Client: The target is the protein-export chaperone SecB from Pseudomonadota: HFMTNGNGAPVEQAAPQLNVLAQYTKDLSFENPNAPASLGQQQQQPAINIQINVGANNLSENEYEVILSIEGKAETGGKVMFSFDLAYAGVFRIVNVPKENLHPLVMIECPRLLFPFAREIVATSVRD

The starting binder is a nanobody: QVQLVESGGGLVRTGGSLRLSCAASGSDLSFLLFKWYRQAPGLQREWIATILDRDYINYASSVEGRFTGSRENEETVYLYLNNLEPEDTAVYYCEVLNLPRSEYYWGQGTQVTVSS

Structure prediction before any mutation:
Amino acid sequence: HFMTNGNGAPVEQAAPQLNVLAQYTKDLSFENPNAPASLGQQQQQPAINIQINVGANNLSENEYEVILSIEGKAETGGKVMFSFDLAYAGVFRIVNVPKENLHPLVMIECPRLLFPFAREIVATSVRD
Amino acid sequence: QVQLVESGGGLVRTGGSLRLSCAASGSDLSFLLFKWYRQAPGLQREWIATILDRDYINYASSVEGRFTGSRENEETVYLYLNNLEPEDTAVYYCEVLNLPRSEYYWGQGTQVTVSS
Repeated sequence: HFMTNGNGAPVEQAAPQLNVLAQYTKDLSFENPNAPASLGQQQQQPAINIQINVGANNLSENEYEVILSIEGKAETGGKVMFSFDLAYAGVFRIVNVPKENLHPLVMIECPRLLFPFAREIVATSVRD
Repeated sequence: QVQLVESGGGLVRTGGSLRLSCAASGSDLSFLLFKWYRQAPGLQREWIATILDRDYINYASSVEGRFTGSRENEETVYLYLNNLEPEDTAVYYCEVLNLPRSEYYWGQGTQVTVSS
């Protein structure tokens, strides 16, 4: 909790901090099992099914490895056009955060910060 | 693959100091997280410090203020043991975690003995 004294100044309390220390891909795979058939058939827009999972490992007192796992398939007419699996991670240092806020920060906010980078990796893999 | 070489242990008197080092070598050395542990006879291995990079070093409360970690480069870390006491006698181990690969490597340990 943030506290102030009688004149509105913060009372000897360090501000909450969230620092991203590193980011990296832990796993990336991409498959196009029906090429060239999938490439030669101009059908309706593919149905995209995405599953996202978040994991976290406590690396040290204030450091967490947060892993954003994205699994997906694109299908048209029952045929898989492509599938992918990405495990994208970041190392976060989190200090001065109340205990009740730590879990949402690690499991929701940290993955949210990683998501744009993970999305770009997936997008690049699909275009290639 | 990572190989670890620990050094710097030895016999020292109460109040003395030592510098331990851990050097990693091999292939695929990106994003290494170094940790120091110690294990006294008959006890469980105890975490001492985590060194992610030069600016992010955490210590166990039992050694904070007396032990200082540092990172020379991507492959080498030190642990400075100051104001040593007999209860600091232990084998000190370096662990390296290759974060992208989720692979753990341990050194063989270096003995620190503190005499009264």

Where does it sit?

Consultant: On a site made mostly of strands, spanning SecB's Asn19 to Lys26, Leu59 to Glu63, Glu65, Val91 and Arg93. Numbering is sequential along each chain, with no antibody scheme. Structures and outcomes here are computed rather than measured, with binding judged from each predicted interface. Each nanobody mutant is built on the best design so far and compared with it.

Client: What about arginine in place of Phe31, with glycine in place of Ser102?

Consultant: The pair is predicted to diminish binding sharply. Phe31 in CDR1 rests against SecB's Ala22 and Tyr24, while Ser102 in CDR3 hydrogen-bonds to its Lys26. The mutant has no reliable placement, and either change could be responsible.

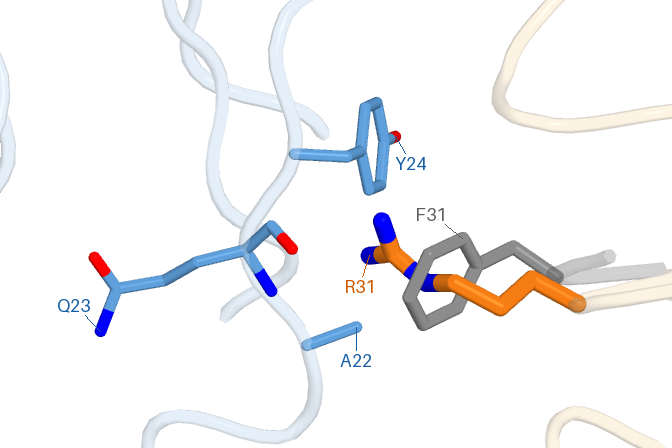
Arginine in place of Phe31, overlaid on the earlier pose near Ala22, Gln23 and Tyr24, with the old side chain gray, the new orange and target residues blue. The close-ups each come from a single predicted structure, whose polar contacts are dashed; the description keeps to bonds found in a majority of the models.

Client: Proline in place of Leu33?

Consultant: That mutant is far less likely to bind, by the model. Leu33 in CDR1 meets the target's Leu59, and with proline no dependable pose emerges. Proline's shorter reach and constrained backbone may both contribute.

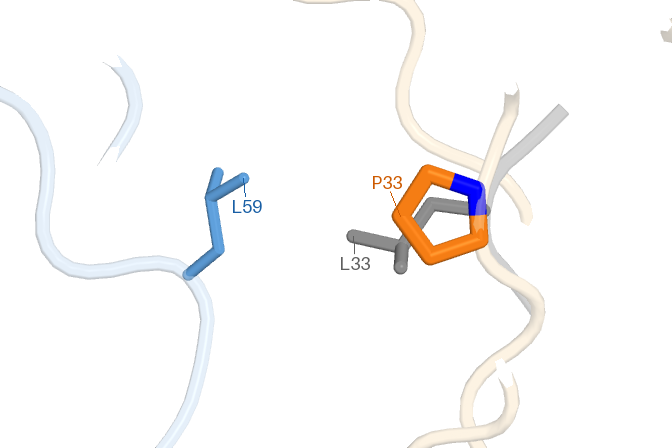
Proline in place of Leu33, overlaid on the earlier pose beside target Leu59.

Client: Isoleucine in place of Leu99?

Consultant: Predicted binding diminishes greatly. Leu99 in CDR3 lies against SecB's Tyr24 and Leu59, and its backbone hydrogen-bonds to Lys26. Isoleucine is just as hydrophobic but branches nearer the backbone, so the uncertain pose that results suggests shape matters.

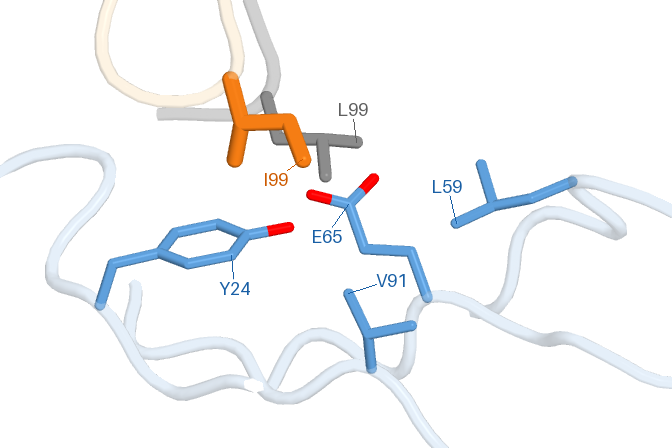
Isoleucine in place of Leu99, overlaid on the earlier pose among target Tyr24, Leu59, Glu65 and Val91.

Client: Asparagine in place of Asp53, with aspartate in place of Tyr56?

Consultant: By the model, this mutant is less likely to bind. In CDR2, Asp53 has no lasting contact, whereas Tyr56 leans on the target's Leu21 and Arg93. Losing the ring may matter, but the changes come together and the new pose is unreliable.

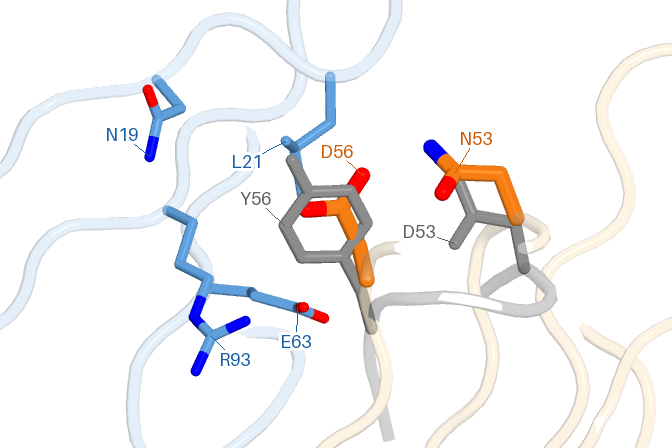
Aspartate in place of Tyr56 and asparagine in place of Asp53, with target Asn19, Leu21, Glu63 and Arg93.

Client: Arginine in place of Leu33, and lysine in place of Leu99?

Consultant: Together they are predicted to diminish binding severely. Both leucines touch SecB's Leu59, and the mutant finds no convincing position. Charged groups probably suit this hydrophobic patch poorly.

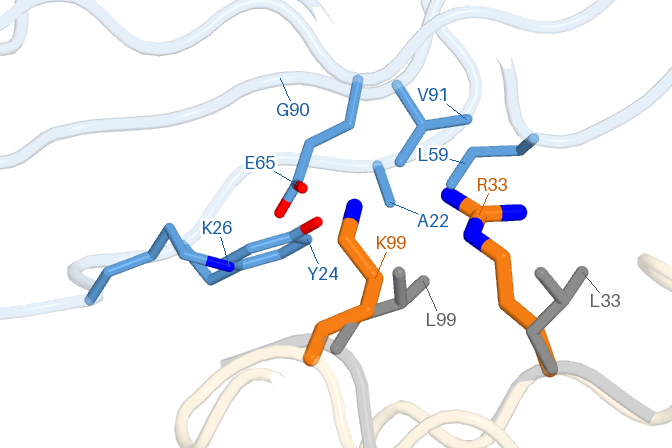
Lysine in place of Leu99 and arginine in place of Leu33, overlaid on the earlier pose near target Tyr24, Leu59 and Val91.

Client: Phenylalanine in place of Leu52?

Consultant: This is predicted to boost binding, making it the best design so far. Leu52 in CDR2 reaches only SecB's Leu21. The larger ring keeps that contact and adds Leu59, Ser60 and Glu63, plausibly filling spare room.

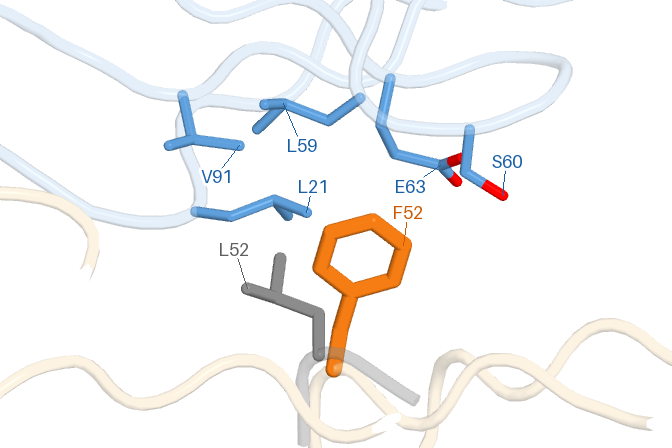
Phenylalanine in place of Leu52, with target Leu21, Leu59, Ser60, Glu63 and Val91.

Client: Arginine in place of Thr50?

Consultant: The model makes binding much less likely. Thr50 in CDR2 sits against the target's Ser60. Arginine yields no trustworthy pose, perhaps because its long, charged side chain cannot fit there.

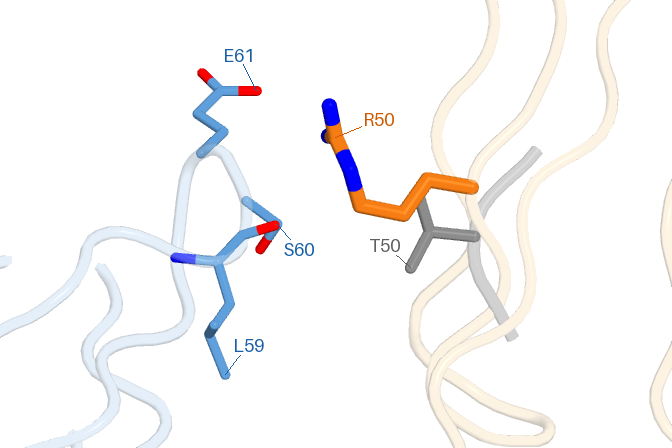
Arginine in place of Thr50, beside target Leu59, Ser60 and Glu61.

Client: Proline in place of Asp53?

Consultant: Binding gets a predicted boost, and proline joins Phe52 in the best design so far. Where aspartate has no steady partner, proline grazes SecB's Ala22. Elsewhere, the binder's Tyr56 gains a hydrogen bond to Arg93 and its Leu99 reaches Val91, although its Asn58 loses a bond to Ser60. Proline may help by settling the shape of CDR2.

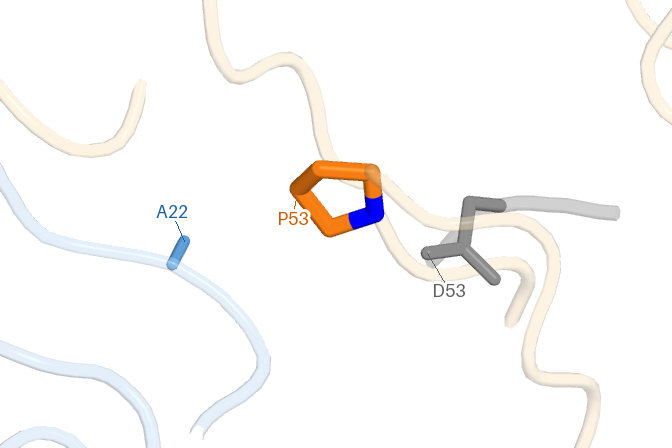
Proline in place of Asp53 near target Ala22, with the old binder overlaid on the new pose.

Client: Glycine in place of Pro100?

Consultant: A steep drop in binding is predicted. Pro100 in CDR3 lies against the target's Tyr24, and the glycine mutant cannot be placed with confidence. Proline rings often stack well on aromatics, and glycine gives up both the ring and its rigidity.

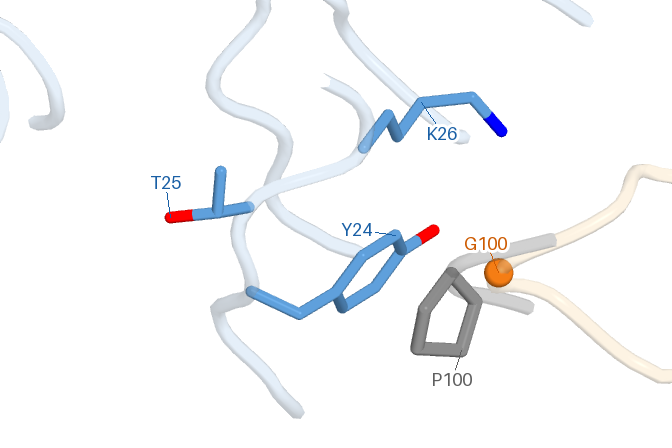
Glycine in place of Pro100, beside target Tyr24, Thr25 and Lys26.

Client: Isoleucine in place of Phe31, with leucine back in place of Phe52?

Consultant: This mutant is far more likely to bind, by the model, and becomes the best design so far. Ile31 keeps the contacts with SecB's Ala22 and Tyr24. Phe52 by now touches its Leu21, Ser60, Glu63 and Val91, of which Leu52 retains only Glu63. The binder's Pro53 picks up Leu21, its Asn58 regains the bond to Ser60, and its Tyr56 loses the bond to Arg93. These contacts don't readily explain so large a gain, and neither change can be credited alone.

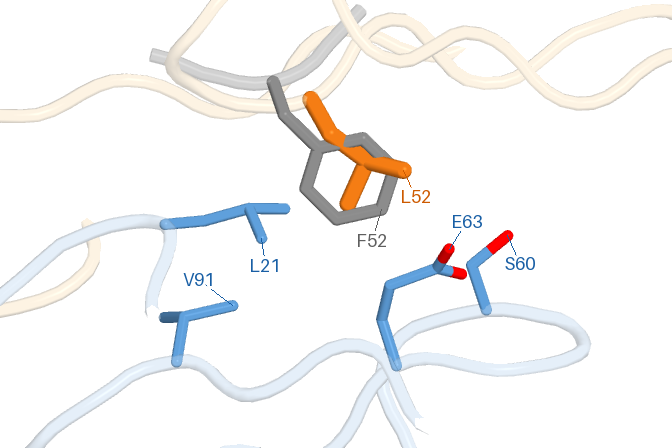
Leucine in place of Phe52, with target Leu21, Ser60, Glu63 and Val91.

Client: Asparagine in place of Pro53?

Consultant: It is predicted to diminish binding considerably. Proline covers SecB's Leu21 and Ala22, while asparagine holds no consistent contact. The binder's Ile31, Leu52 and Arg54 also lose Ala22, Glu63 and Leu21 respectively, although its Tyr56 now touches and hydrogen-bonds to Glu63. Proline seems to position its neighbors too.

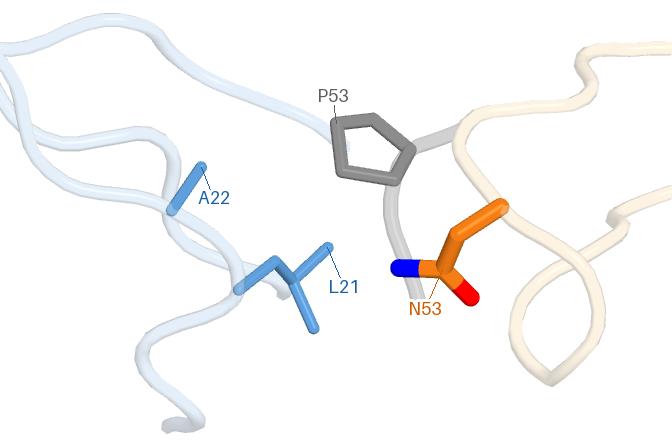
Asparagine in place of Pro53, near target Leu21 and Ala22.

Client: Tyrosine in place of Leu52, and lysine in place of Arg54?

Consultant: The modelled chance of binding falls a long way. Tyr52 keeps the target's Glu63, hydrogen-bonds to it and adds Leu21, but Lys54 only brushes Leu21, where arginine rests firmly. The binder's Ile31, Leu33 and Thr50 lose Ala22, Leu59 and Ser60 respectively. Those losses apparently outweigh the new bond, whichever change causes them.

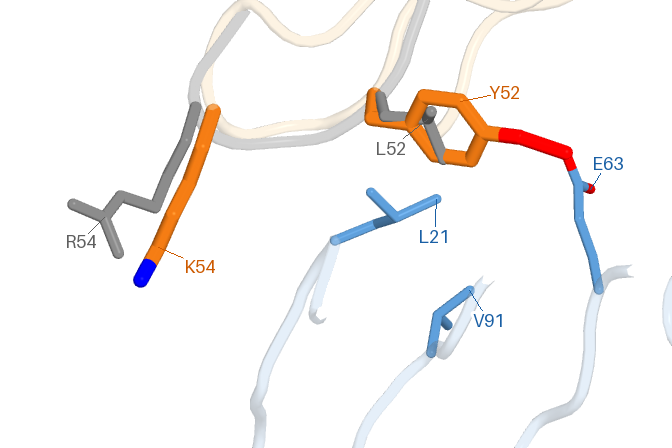
Tyrosine in place of Leu52 and lysine in place of Arg54, near target Leu21, Glu63 and Val91, with the old binder overlaid on the new pose.

Client: Asparagine in place of Tyr56?

Consultant: Predicted binding diminishes. Tyrosine spans SecB's Leu21 and Arg93, while asparagine keeps only Leu21. A broad ring probably makes a better surface for arginine to lie against.

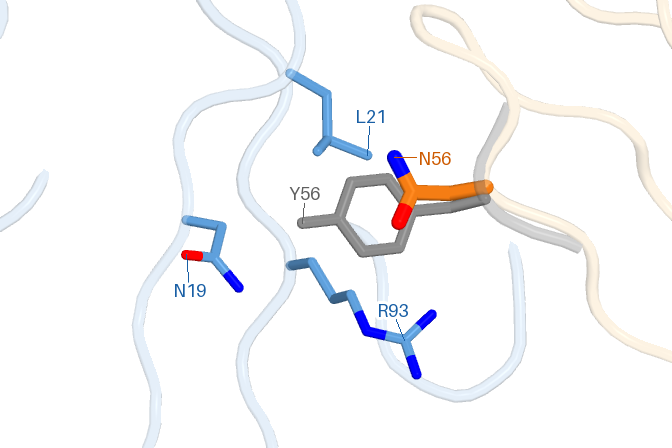
Asparagine in place of Tyr56, with target Asn19, Leu21 and Arg93.

Client: Phenylalanine in place of Lys35?

Consultant: Binding becomes far less likely, by the model. Lys35 in CDR1 hydrogen-bonds to the backbone of the target's Leu59. Phenylalanine's side chain cannot donate that bond, which may be why no settled pose appears.

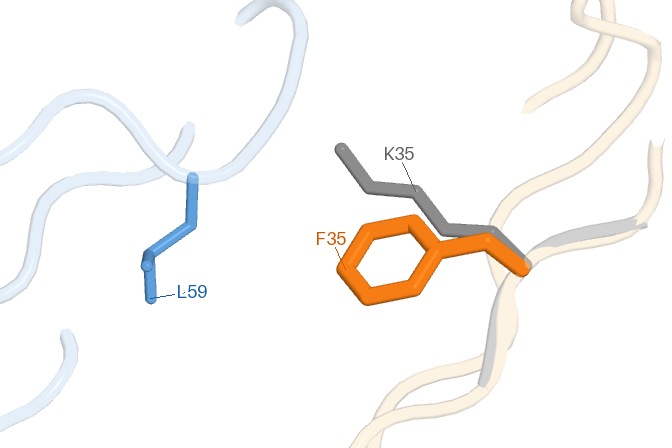
Phenylalanine in place of Lys35, overlaid on the earlier pose beside target Leu59.

Client: Phenylalanine in place of Leu99?

Consultant: That is predicted to diminish binding heavily. Leu99 now nestles among SecB's Tyr24, Leu59 and Val91, with its backbone bonded to Lys26. As with isoleucine, the pose becomes uncertain, suggesting that hydrophobicity without leucine's shape is not enough.

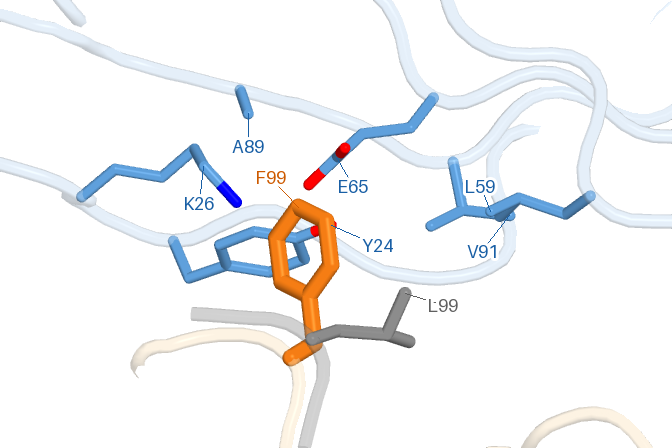
Phenylalanine in place of Leu99, overlaid on the earlier pose among target Tyr24, Lys26, Leu59 and Val91.

Client: Isoleucine in place of Asn58?

Consultant: The model rates this mutant much less likely to bind. Asn58 in CDR2 hydrogen-bonds to the target's Ser60, Glu63 and Arg93. Isoleucine merely rests on Glu63, probably because it lacks an amide to donate and accept those bonds.

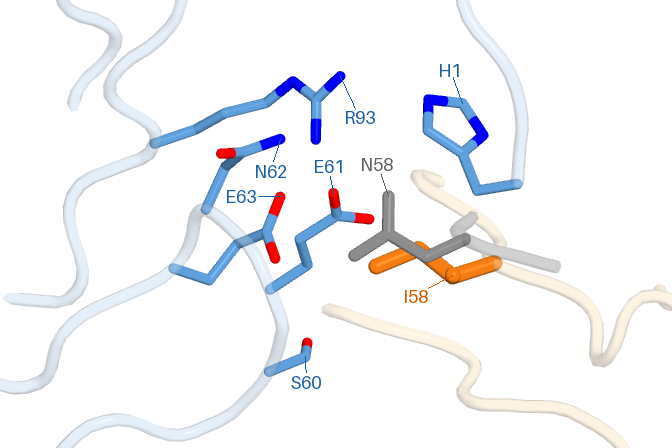
Isoleucine in place of Asn58, with target Ser60, Glu61, Asn62, Glu63 and Arg93.

Client: Threonine in place of Tyr56, with glutamine in place of Asn58?

Consultant: These are predicted to diminish binding by a wide margin. Thr56 keeps SecB's Arg93 but loses Leu21. Gln58 skims Ser60 through Glu63 without asparagine's hydrogen bonds, though the binder's Arg54 gains one to the backbone of Leu21. The longer amide may be out of position, but the two effects cannot be separated.

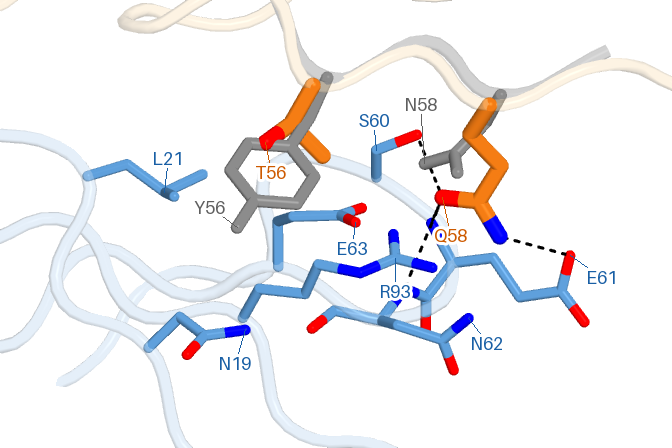
Glutamine in place of Asn58 and threonine in place of Tyr56, near target Leu21, Ser60, Glu63 and Arg93.

Client: Tyrosine in place of Pro100?

Consultant: Here the model makes binding far less likely. Proline's contact with the target's Tyr24 gives way to an unreliable pose. Since tiny glycine fares poorly too, proline's compact ring or its backbone constraint probably matters.

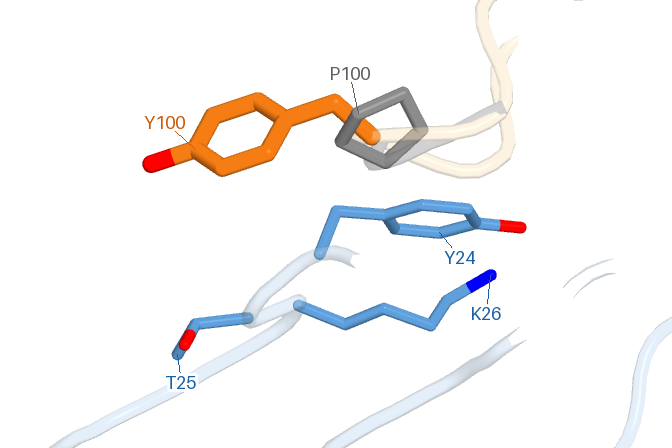
Tyrosine in place of Pro100, beside target Tyr24, Thr25 and Lys26.

Client: Which design is best overall?

Consultant: The one with isoleucine in place of Phe31 and proline in place of Asp53, with position 52 back to leucine. Its modelled interface is confident, and it is far more likely to bind than the start, by the model: QVQLVESGGGLVRTGGSLRLSCAASGSDLSILLFKWYRQAPGLQREWIATILPRDYINYASSVEGRFTGSRENEETVYLYLNNLEPEDTAVYYCEVLNLPRSEYYWGQGTQVTVSS

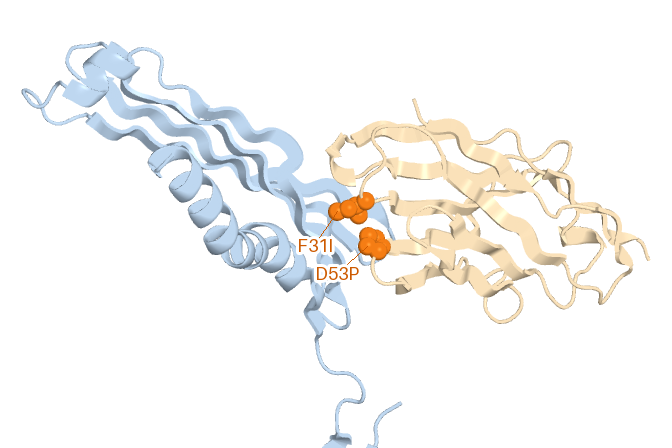
The final complex, with the target pale blue, the binder pale orange and side chains that differ from the start as orange spheres.

Client: So what does SecB want from a binder?

Consultant: The predictions favor closely fitted nonpolar side chains: Ile31, Leu33, Leu99 and Pro100 over SecB's Ala22, Tyr24, Leu59 and Val91, and Pro53 over its Leu21 and Ala22. They favor Tyr56's ring across the target's Leu21 and Arg93, and a small residue like Thr50 against its Ser60. Position 52 accommodates leucine or phenylalanine, depending on context.

For hydrogen bonds, they favor Lys35 reaching the backbone of SecB's Leu59, and Asn58's short amide among its Ser60, Glu63 and Arg93. The binder's Arg54 and Ser102 also make contact, but are never changed alone.

They suggest avoiding charges on the hydrophobic patch, proline at 33, reshaping Leu99, replacing the prolines at 53 and 100, shrinking Tyr56, crowding position 50, and trading the hydrogen bonds at 35 or 58 for hydrophobic bulk.